# Side-chain swaps in a minibinder against an Acinetobacter Fis family transcriptional regulator

Target sequence: MLREDDIEQAIKEGKTKNLIEHLEDIIAQKALVITNGNMTRAAELISLNRGTLAKRNKRFLQKRAAG

Starting binder sequence: MSRKQRKKLRKIARISAKIAKQLKKAKEAGLSDDLQAYFVEMFKGLLQNVADFEAAADQMSEEAALKELNNLILDLEDLLDDLKDLTRRARAAQ

Predicted complex (target, then binder):
């Protein structure tokens, strides 16, 4: 779970962009799971363009594969 | 069901066959169990979405049906592309 201390630490370390991207990725992936892979419906659920959601999900999968 | 709709369903079947083959390649390449499970569950979900479309297709306009089929194709193509990318990365890490 993301706590205020985690946000503060990211700011102190100059890693705010990384934190924001991670949260975006988690939201995109969860929306896709909720809709059983329906990208258009998932994008609507979280008020995103479909292409943007697809890019965020791919970014997240690539991180999981590396880590 | 229209001829155009049947052509798109045939394309969906072709992409689905490619995904099934790619899942075997991903396992052989050492993709993590967690990621393999992710792709299997998303594939199952997309196949259920195709089945749901087929059950409802007679109640849809031609325009709506073709739009939904195009979205299903895009979703399956995205899943296949992501799976190919991760398989390639898993092989490179060996």
């Amino acid at each position: 779970m993301l706590r205020e201390d985690d946000i503060e630490q990211a700011i102190k370390e100059g890693k705010t962009k990384n934190l924001i991207e991670h949260l975006e990725d988690i939201i995109a992936q969860k929306a896709l799971v909720i809709t059983n892979g329906n990208m258009t419906r998932a994008a609507e659920l979280i008020s995103l363009n479909r292409g943007t959601l697809a890019k965020r999900n791919k970014r997240f999968l690539q991180k999981r594969a590396a880590g | 069901m229209s001829r155009k709709q049947r052509k798109k369903l045939r394309k969906i079947a072709r992409i689905s066959a490619k995904i099934a083959k790619q899942l075997k390649k991903a396992k052989e390449a050492g993709l993590s169990d967690d990621l393999q499970a992710y792709f299997v569950e998303m594939f199952k979900g997309l196949l259920q979405n195709v089945a749901d479309f087929e059950a409802a297709a007679d109640q849809m306009s031609e325009e709506a049906a073709l739009k939904e089929l195009n979205n299903l194709i895009l979703d399956l193509e995205d899943l296949l592309d992501d799976l190919k990318d991760l398989t390639r990365r898993a092989r490179a890490a060996q």

All structures and outcomes below were computed, and none was measured in an experiment.

## The region around target Arg50

Once tyrosine was introduced in place of Leu74, in the binder's third helix, the binder became weaker by prediction. Leucine had packed against the target's Arg50, which tyrosine only grazed, and binder Tyr38 lost its packing on target Gln29. The rigid ring probably fitted the arginine less well.

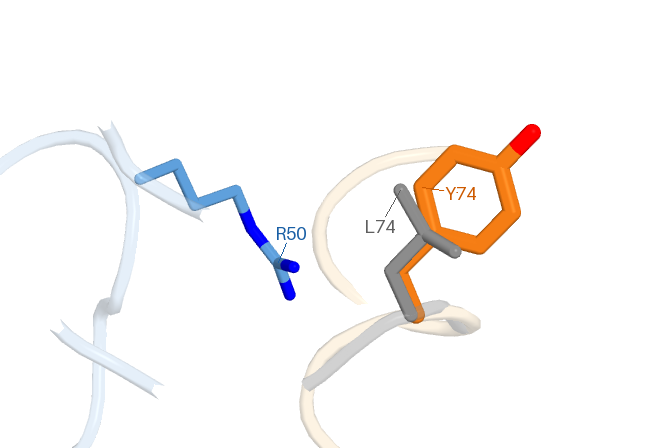
Tyrosine in place of Leu74 beside target Arg50, with the old side chain gray, the new one orange and target residues blue. Only one of the repeated predictions is pictured each time, with dashes for its possible hydrogen bonds; only those that persist from model to model count as bonds in the text.

With threonine in place of Asp75 and valine in place of Asp78, the design came out far behind the starting binder in predicted binding. Both third-helix aspartates had formed salt bridges with target Arg50, and without them no reliable bound arrangement emerged. Losing the negative charge was a likely cause, though the swaps' separate effects were unknown.

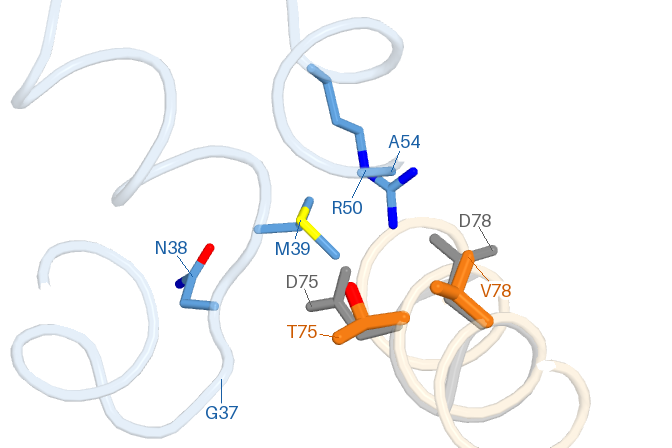
Threonine and valine in place of Asp75 and Asp78, overlaid on the earlier pose near target Met39, Arg50 and Ala54.

## Contacts with target Leu61, Asn36 and Arg50

Grafting asparagine in place of Asp82 improved the binder's modelled grip, and this became the working design. Both residues packed from the third helix against target Leu61, so a neutral amide may have suited that hydrophobic neighbor better than a charge. Elsewhere, binder Tyr38 gained a hydrogen bond to target Gln29, while binder Met42 left target Leu32.

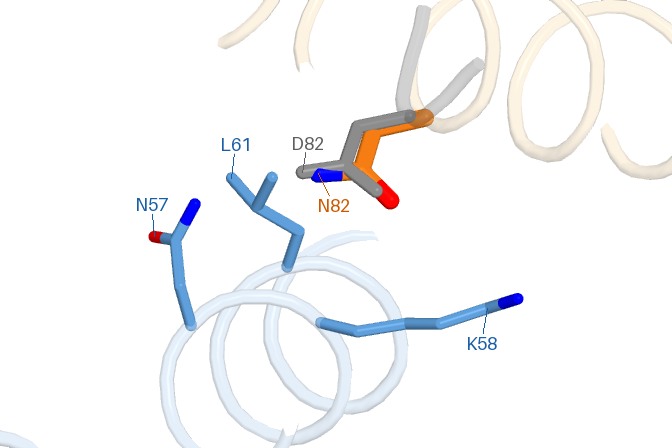
Asparagine in place of Asp82, with target Asn57, Lys58 and Leu61.

Tyrosine in place of Gly45, in the second helix, made a weaker binder by prediction. It packed on target Asn36, which glycine had scarcely reached, but binder Tyr38 stopped packing on target Gln29. The new contact apparently did not repay that disturbance.

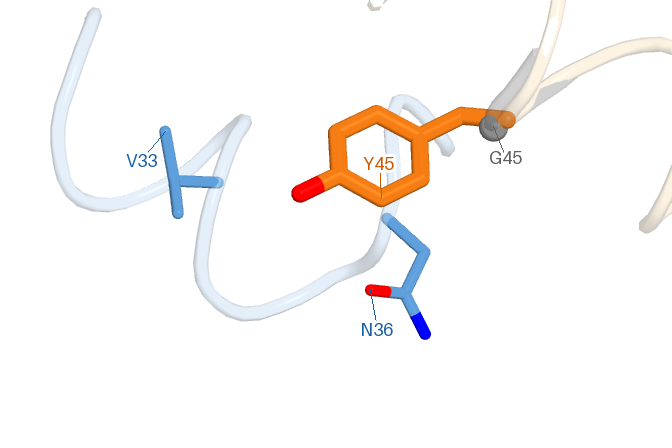
Tyrosine in place of Gly45, with target Val33 and Asn36.

When valine was tried in place of Leu74, the design fell far behind the working design in computed binding. Like tyrosine, valine made only glancing contact with target Arg50. Since both a larger and a smaller residue fared worse, leucine's particular reach and shape seemed to matter.

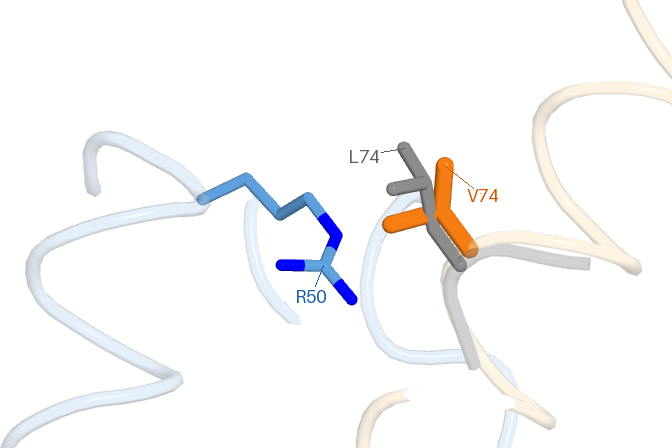
Valine in place of Leu74, beside target Arg50.

Putting leucine in place of Asn49, in the second helix, greatly loosened the predicted grip. Asparagine had hydrogen-bonded to the backbone of Asn36 in a target loop. Leucine's side chain cannot make that bond, and the binder's placement became uncertain.

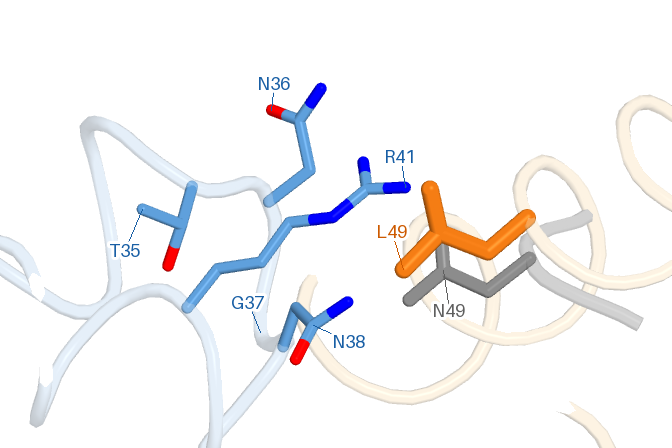
Leucine in place of Asn49, with target Asn36, Gly37 and Asn38.

With tryptophan in place of Phe39, also in the second helix, the binder was expected to be much weaker. Phenylalanine had packed on target Leu61, whereas the variant had no dependable docked position. The larger ring system may have overfilled the space.

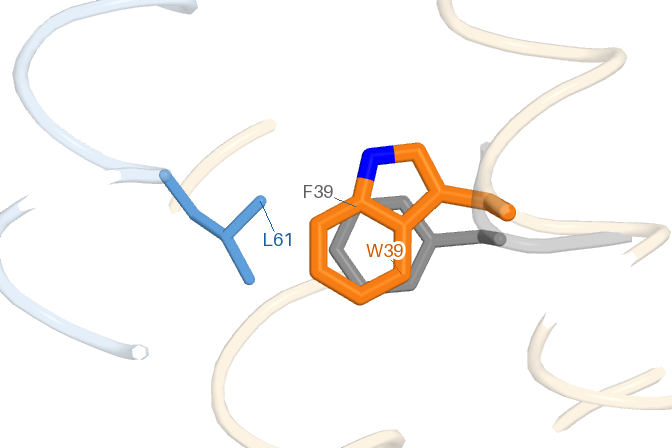
Tryptophan in place of Phe39, beside target Leu61.

Tryptophan in place of the neighboring Tyr38 came out ahead in predicted binding and entered the working design. Tyrosine had hydrogen-bonded to target Gln29 and Asn57 and packed on Gln29 and Leu61. Tryptophan traded the Asn57 bond for packing on that residue and kept the rest. Its broader face probably covered this partly polar, partly hydrophobic patch better.

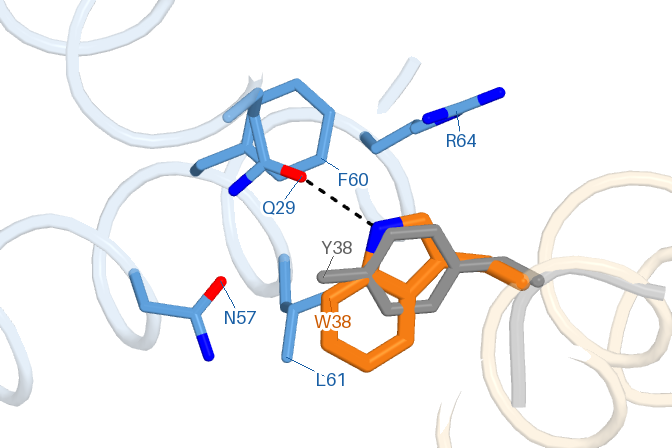
Tryptophan in place of Tyr38, with target Gln29, Asn57, Phe60, Leu61 and Arg64.

Grafting threonine in place of Asp78 loosened the modelled grip. The salt bridge to target Arg50 gave way to a hydrogen bond and packing on target Met39, and binder Trp38 lost its hydrogen bond to target Gln29. Neutral contacts appeared to be an incomplete substitute for the charge pair.

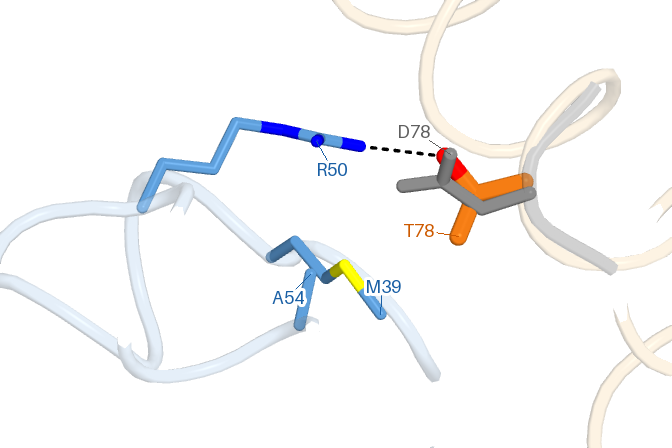
Threonine in place of Asp78, with target Met39, Arg50 and Ala54.

## The target's C-terminal helix and Asn36 loop

Once serine stood in place of Trp38 and leucine in place of Phe39, the binder was predicted to be weaker. Leucine still packed on target Leu61, but serine exchanged all of tryptophan's contacts for a hydrogen bond to target Arg64. Binder Asp34 gained a backbone hydrogen bond with that arginine, while binder Leu86 left target Gln62 and Ala65. Reduced packing plausibly explained the decline, though neither swap was tried alone.

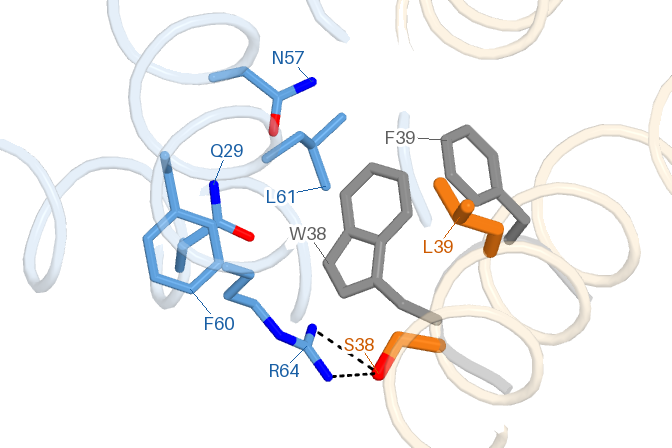
Serine and leucine in place of Trp38 and Phe39, with target Gln29, Asn57, Leu61 and Arg64.

Threonine in place of Asn49 finished far behind the working design in computed binding. It lost the bond to the target's Asn36 backbone and just brushed target Asn38. Binder Met42 gained packing on target Leu32 and Val33, but binder Trp38 lost its bond to target Gln29. Together with the leucine result, this suggested that position 49 needed a polar group with asparagine's reach.

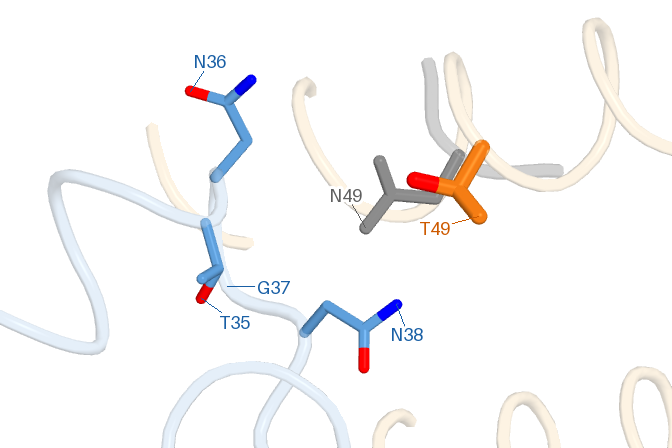
Threonine in place of Asn49, with target Thr35, Asn36, Gly37 and Asn38.

Histidine in place of Arg89, late in the third helix, left the predicted grip about the same and was not kept. Packing moved from target Gln62 to Ala65, and binder Asp85 lost its hydrogen bond to Gln62. This edge of the interface seemed to tolerate rearrangement.

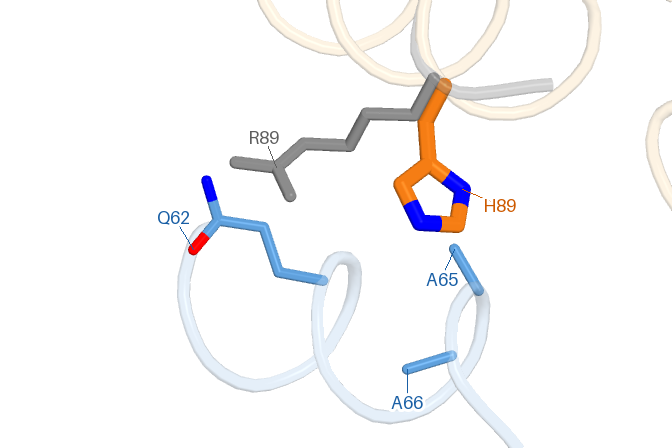
Histidine in place of Arg89, with target Gln62, Ala65 and Ala66.

With leucine in place of Asp34, early in the second helix, the binder became much weaker by prediction. The salt bridge to target Arg64 vanished, and leucine found no lasting partner. The binder also shifted, and its Leu86 lost contact with target Gln62, suggesting that the charge pair had helped hold it in position.

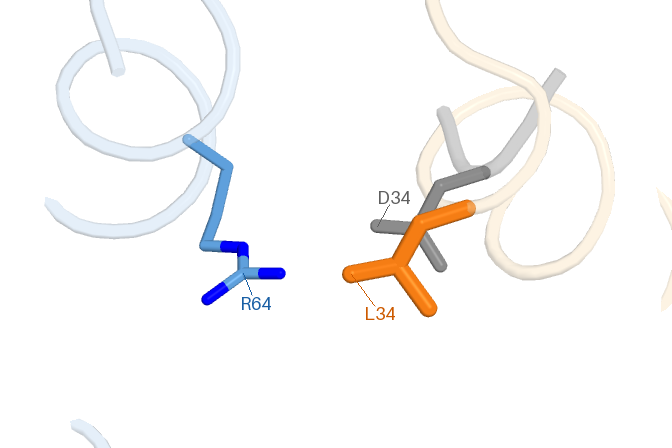
Leucine in place of Asp34, beside target Arg64.

When glutamine in place of Asp34 was combined with isoleucine in place of Trp38, the design trailed far behind in predicted binding. The swaps removed both the charge facing target Arg64 and the ring covering target Gln29, Asn57 and Leu61. No trustworthy complex emerged, and either loss could have been responsible.

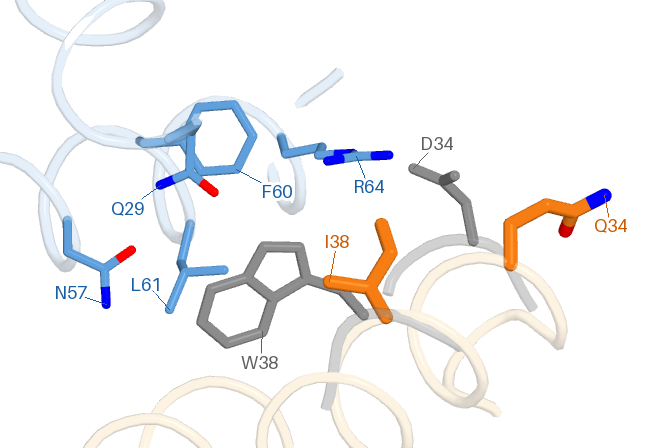
Glutamine and isoleucine in place of Asp34 and Trp38, overlaid on the earlier pose near target Gln29, Asn57, Leu61 and Arg64.

Grafting methionine in place of Leu46 and aspartate in place of Asn71 improved the modelled grip, and both joined the working design. Met46, in the second helix, kept leucine's packing on target Gly37 and added a backbone-to-backbone hydrogen bond with target Asn36. Position 71, in the third helix, only skimmed target Thr40 before and after, while binder Met42 regained target Leu32. Flexible methionine may have let the helix settle against the loop, but neither swap could be credited alone.

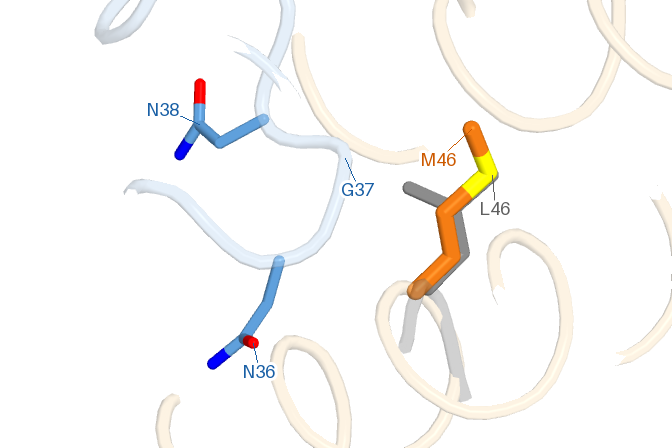
Methionine in place of Leu46, with target Asn36, Gly37 and Asn38.

Once methionine was introduced in place of Gly45 and histidine in place of Met46, the binder was predicted to be neither tighter nor weaker, and the pair was not kept. Met45 packed on target Asn36, while His46 retained contact with target Gly37 but lost the backbone bond. Binder Asp71 and Asn82 gained hydrogen bonds to target Thr40 and Lys58, respectively, whereas binder Trp38 and Met42 lost packing on target Gln29 and Leu32. Gains and losses apparently balanced.

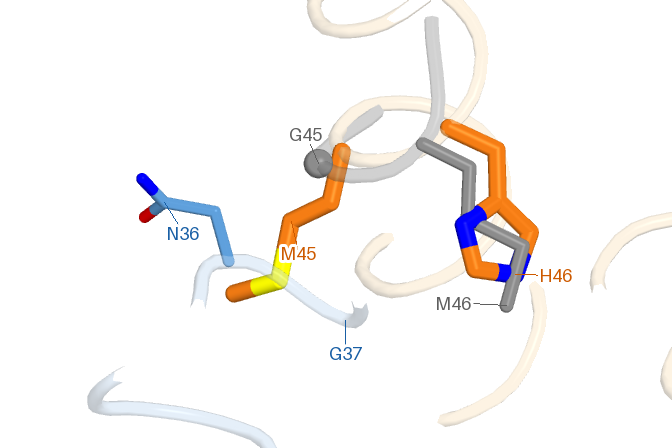
Methionine and histidine in place of Gly45 and Met46, with target Asn36 and Gly37.

## The whole interface

The best design carried Trp38, Met46, Asp71 and Asn82. It was predicted to bind far better than the starting binder, with a confidently modelled interface.

Final binder sequence: MSRKQRKKLRKIARISAKIAKQLKKAKEAGLSDDLQAWFVEMFKGMLQNVADFEAAADQMSEEAALKELNDLILDLEDLLDNLKDLTRRARAAQ

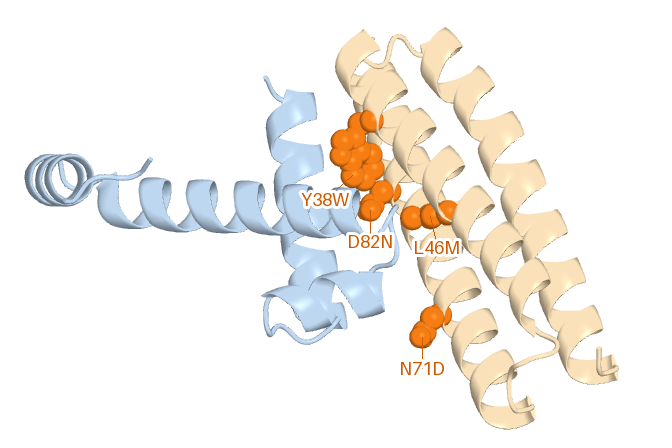
The final complex, with the target pale blue, the binder pale orange and side chains that differ from the start as orange spheres.

The predictions favored acidic binder residues opposite the target's arginines: Asp34 facing Arg64, and Asp75 and Asp78 facing Arg50, with Leu74 packed alongside. Around target Leu61, they favored tryptophan at binder position 38, phenylalanine over tryptophan at 39, and neutral asparagine at 82. At the target's Asn36 loop, they favored Asn49 for its hydrogen bond to the backbone, and Met46 when introduced with Asp71. Position 89 appeared more forgiving. The computed results argued against removing the salt bridges, replacing Asn49 or Leu74 with differently shaped side chains, and adding large rings at 39 or 45.